Designing a minibinder against a Mammaliicoccus immunoglobulin-like domain

The starting design was a 65-residue minibinder that laid its β-strands against those of its target, an immunoglobulin-like domain-containing protein from Mammaliicoccus.

Target sequence: MPLITVPTKDLVYQGDHFDTMKGVKALDKKDGDITDKVTVKGNIDTSKTGLQYITYHVKDSDGYYYTYKRGVYVNDAELAPKPEITGIKDITVKKGKDFDLLKDVKAKDNSGKDLTSDIVTSGEVNTDKPGKYKVGYAVSDADGHITAQGRTITVK

Starting binder: MKIKIGDEEIEVDISKAISKDTYQTDDFRIEAYVVRLGDRYVVAAFLEDEDGNETVFAFFREAKR

The binder's S19, D21 and Y23 hydrogen-bonded to the target backbone at G144, A148 and G150. Its F57 and F59 covered the area around target V120, while its R61 formed a salt bridge with target D118. Every structure and binding outcome here was computed, not measured. Each trial made substitutions in the template, the best binder so far, which changed only when a variant improved on it.

In trial 1, I18→T/T22→S, the predicted interaction with the target was preserved. The smaller, polar T18 still touched target G15, and position 22 had no steady contact as either threonine or serine.

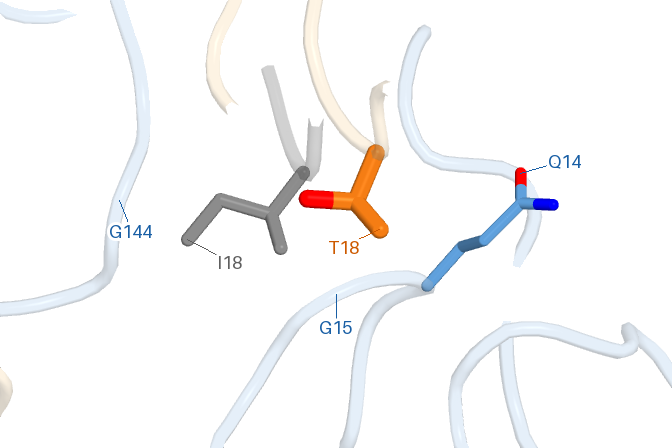
I18→T near target Q14, G15 and G144, with the old side chain gray, the new one orange and target residues blue. In every panel, a dashed line is a polar contact in that particular model; the description keeps to bonds found in a majority of the models.

After F28→L/A45→L in trial 2, the predicted affinity was about the same. L28 met target K134, G150 and R151 as phenylalanine had, suggesting that no ring was needed there. L45 reached further than alanine, to target S122, G136 and A138, without evident benefit.

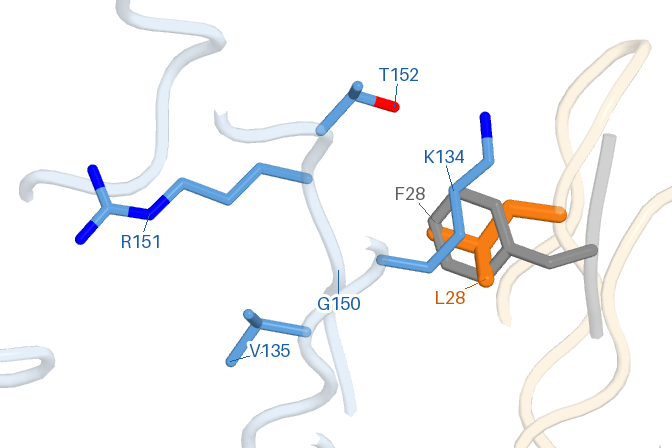
F28→L with target K134, G150 and R151.

The D21→N/T55→Y variant of trial 3 was predicted to engage the target less strongly than the template did. It could not be placed reliably, so its contacts were unknown. Asparagine lacks the charge that had paired D21 with target K82, but the bulky tyrosine, replacing a threonine that grazed target S122, could also have been responsible.

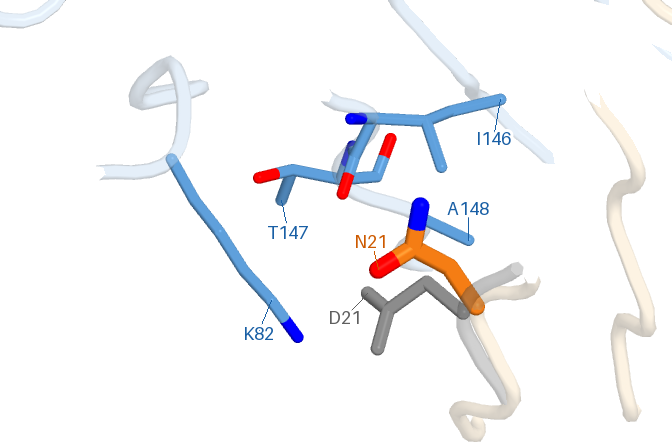
D21→N, laid onto the earlier pose, with target K82, I146 and A148.

In trial 4, Y41→R/L47→I, the modelled interaction was preserved. R41 traded the ring's contacts with target D143 and G144 for a hydrogen bond to the target's A142 backbone. I47 touched target S122 instead of K134 and V135.

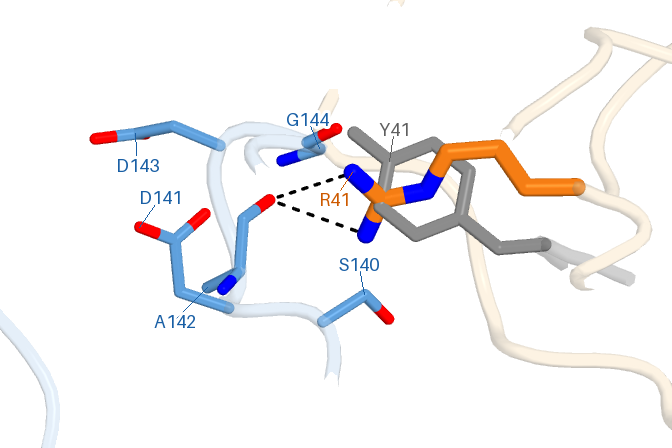
Y41→R with target A142, D143 and G144.

After Y41→F/K64→R in trial 5, the predicted affinity was higher, and this variant became the template. F41 kept the contacts with target D143 and G144 without a hydroxyl. In the binder's tail, R64 retained the backbone hydrogen bond to target A142 and added a salt bridge to target D143, despite lying near the target's positive K113. The new pairing may have helped, though neither substitution was tested alone.

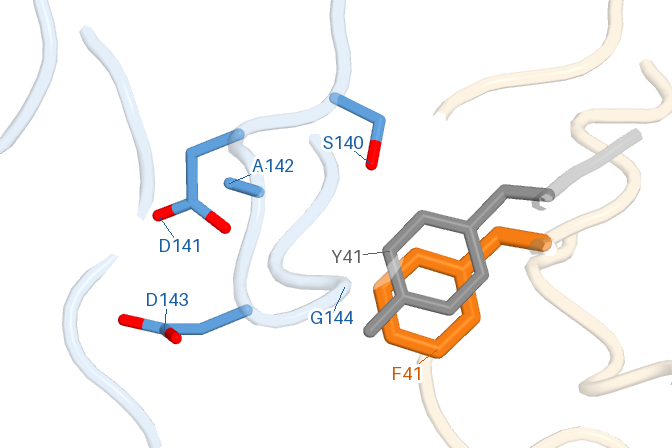
Y41→F beside target residues S140 through G144.

Trial 6, D21→Q/D49→N, was predicted to engage the target far less strongly than the template did. No dependable pose emerged. Both substitutions removed a negative charge near a target lysine: D21 had paired with K82, while D49 had only brushed K134.

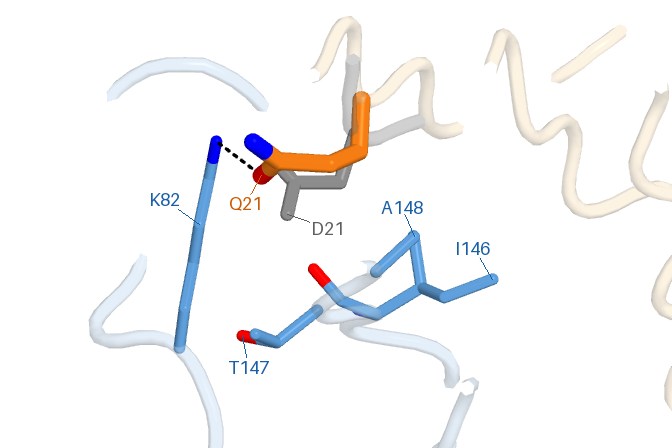
D21→Q with target K82, I146, T147 and A148.

In trial 7, R36→E/L47→F, the computed interaction was weakened. E36 lost arginine's faint contact with target G15 and H17, while F47 added target G136 to leucine's contacts. The salt bridge from binder R65 to target D143 also disappeared, but these small changes did not clearly explain the result.

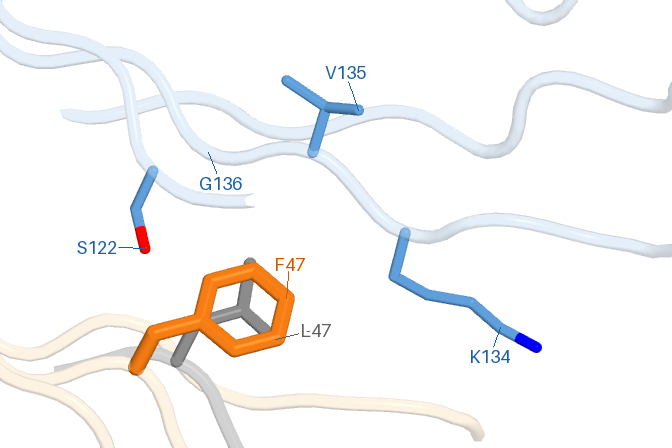
L47→F with target K134, V135 and G136.

After R61→H/R64→L in trial 8, the predicted affinity was far lower. H61 still touched target D118 but lost the salt bridge to it and the hydrogen bond to the target's S140 backbone. L64 lost its bonds to target A142 and D143. Removing both positive charges probably left this acidic patch poorly matched.

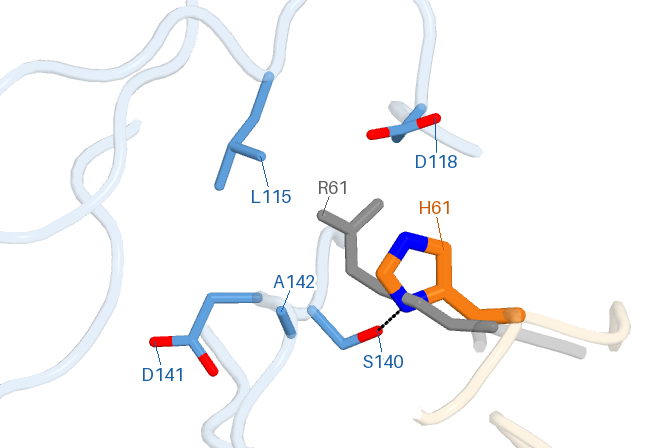
R61→H with target D118, S140 and D141.

The R61→E/A63→L variant of trial 9 was expected to engage the target less strongly than the template did. E61 hydrogen-bonded to target S140, but an acid could not replace arginine's pairing with target D118. L63 only skimmed the neighboring target loop, and binder F41 lost its contacts there.

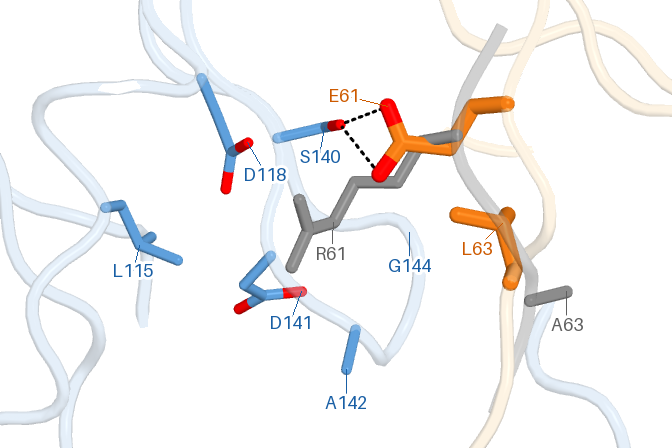
R61→E/A63→L with target D118, S140, A142 and G144.

In trial 10, Y23→L/F57→Y, the predicted interaction was weakened. L23 kept target Q149 but lost both contact and hydrogen bond with target G150. Y57 kept target V120 and T121 but left S122 and A138. Either loss of coverage could have mattered.

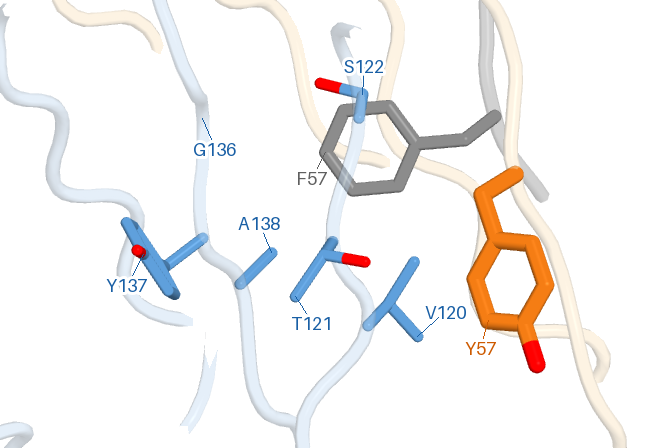
F57→Y with target V120, T121, S122 and A138.

After D27→E/V34→A in trial 11, the computed affinity was higher, making this the new template. The longer E27, in a binder loop, reached a salt bridge with target K132 and a hydrogen bond with target T152, although it also approached the target's acidic D90. A34 still touched target I146, now joined by binder V43, and binder E50 paired with target K134. Extra reach, reduced bulk or both may have improved the fit.

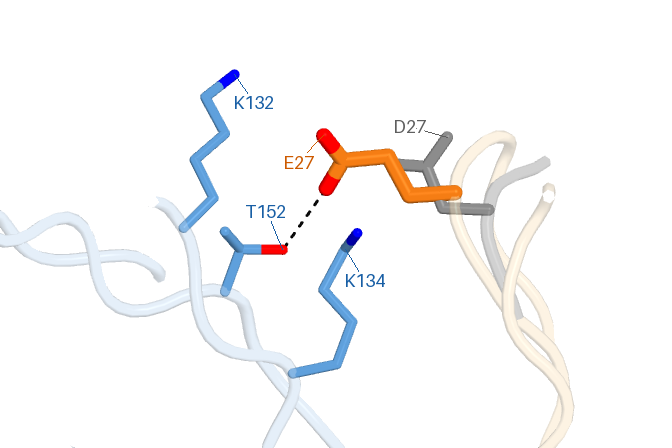
D27→E with target K132, K134 and T152.

The S19→D/F28→M variant of trial 12 was predicted to engage the target more strongly than the template did, and replaced it. Where serine had bonded to the target's G144 backbone, D19 bonded to that of I146 and took over the salt bridge with target K82 from binder D21. Nearby, binder I18 and K20 gained hydrogen bonds to target Y73 and G71. M28 kept phenylalanine's contacts, so D19 seemed the likelier contributor, though it was not isolated.

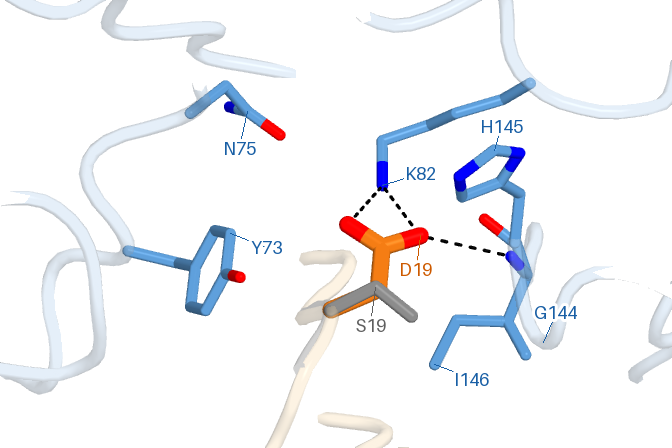
S19→D, with the old binder laid onto the new pose, near target K82, G144 and I146.

In trial 13, I14→L/F57→W, the modelled interaction was preserved. W57 covered the same target surface as phenylalanine and added a hydrogen bond to the target's V120 backbone. L14 lost a marginal contact with target L51 and Y53, and the binder's bonds to target Y73 and G71 disappeared.

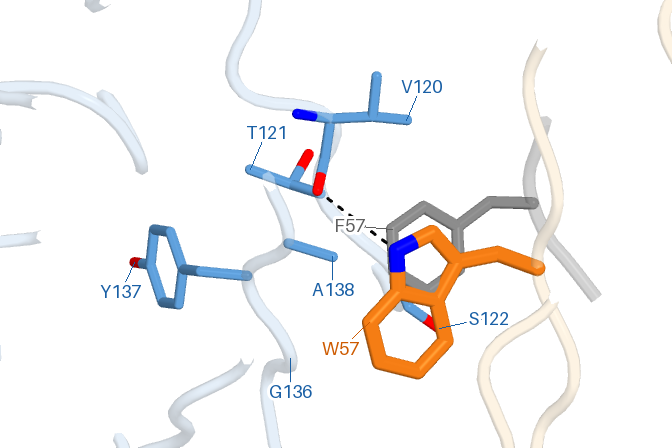
F57→W with target V120, S122, G136 and A138.

After A34→K/R61→H in trial 14, the predicted affinity was far lower. The pose shifted, and although K34 hydrogen-bonded to the target backbone at D143 and G144, H61 again lacked the salt bridge to target D118. That repeated loss pointed to position 61, but the long lysine may also have displaced the binder.

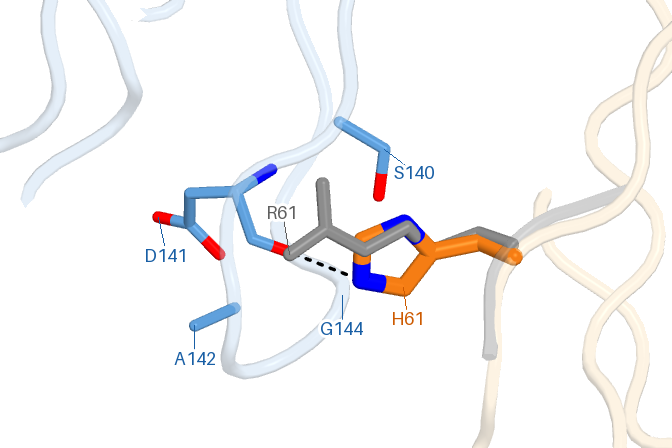
R61→H, with the old binder laid onto the new pose, near target S140, D141 and A142.

Trial 15, A34→P/R64→K, was predicted to engage the target about as strongly as the template did. The compact P34 touched target G144 as well as I146. K64 kept arginine's bonds to target A142 and D143, suggesting that either positive residue could serve in this setting.

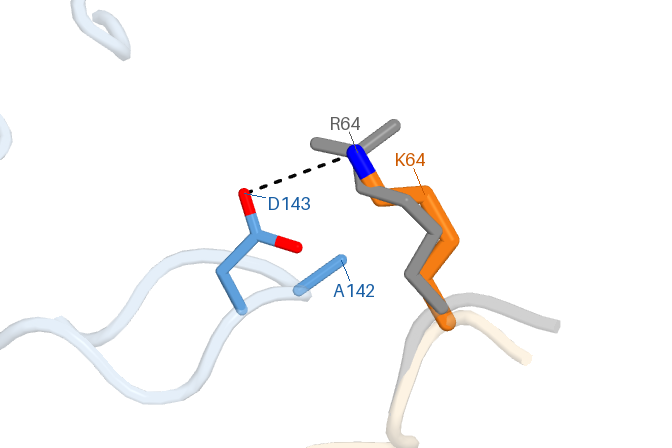
R64→K with target A142 and D143.

In trial 16, V43→A/R64→Q, the computed interaction was greatly weakened. Neutral Q64 kept the backbone hydrogen bond to target A142 but lost the salt bridge to target D143. A43 largely withdrew from target I146, and the bonds to target Y73 and G71 were lost. Both lost charge and thinner packing were plausible causes.

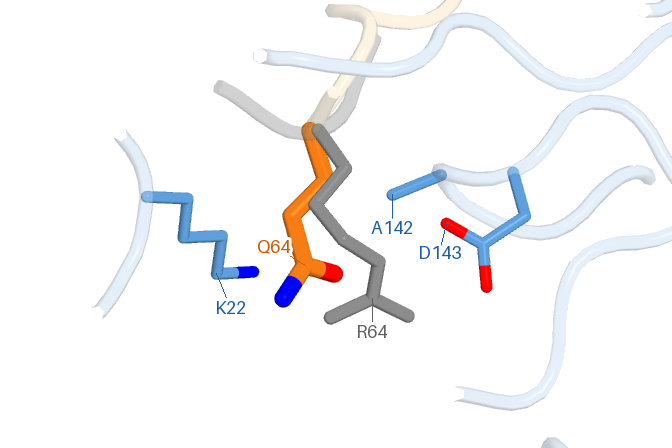
R64→Q, with the old binder laid onto the new pose, near target A142 and D143.

After Y23→F/Q24→E in trial 17, the expected affinity was about the same. F23 lost the hydrogen bond to target G150 but, unlike the earlier leucine, still lay against it, so the ring appeared to matter more than the hydroxyl. E24 gave up glutamine's contacts with target T5 and T8 at no evident cost.

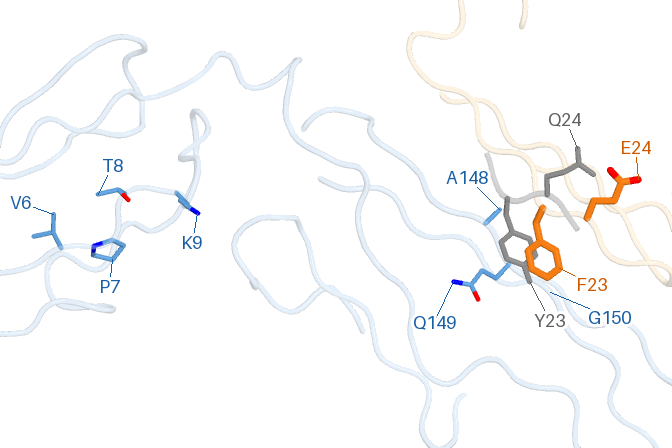
Y23→F/Q24→E with target T8, Q149 and G150.

The I18→R/D21→E variant of trial 18 was predicted to engage the target about as strongly as the template did. R18 exchanged a hydrogen bond to target Y73 for a salt bridge to target E78 and a bond to the target's D143 backbone. E21 paired with target K82 instead of K9, retaining the negative charge that the earlier amides had lacked.

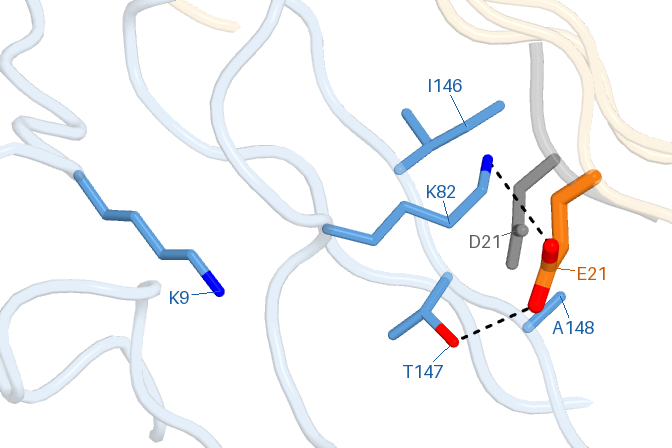
D21→E with target K9, K82 and T147.

The best design was therefore that of trial 12, carrying S19→D/D27→E/F28→M/V34→A/Y41→F/K64→R. Its interface was modelled with confidence, and its predicted binding was far better than that of the starting design.

Final binder: MKIKIGDEEIEVDISKAIDKDTYQTDEMRIEAYAVRLGDRFVVAAFLEDEDGNETVFAFFREARR

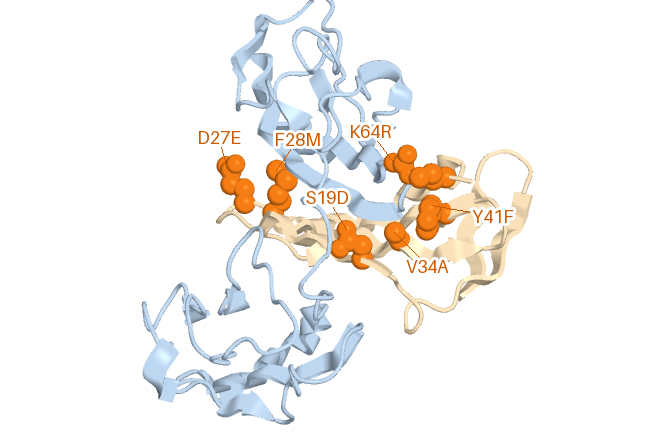
The final complex, with the target pale blue, the binder pale orange and side chains that differ from the start as orange spheres.

For this target, the predictions favored acidic residues at binder positions 19 and 21, near target K82 and K9, and glutamate at 27, near target K134 and T152. Opposite target D118 and D143, they favored arginine at binder position 61 and arginine or lysine at 64. Between these charged sites, the preferred binders had an aromatic ring at 23 over target G150, phenylalanine or tryptophan at 57 over target V120 to A138, and a compact residue at 34 with valine at 43 against target I146. Binder position 28 accepted several hydrophobic side chains.

The predictions argued against amides at binder position 21, replacing R61, neutralizing 64, and designs with leucine at 23, lysine at 34, alanine at 43 or tyrosine at 57. Because substitutions came in pairs, these preferences remained inferences, best supported where a pattern recurred, as at 21, 61 and 64.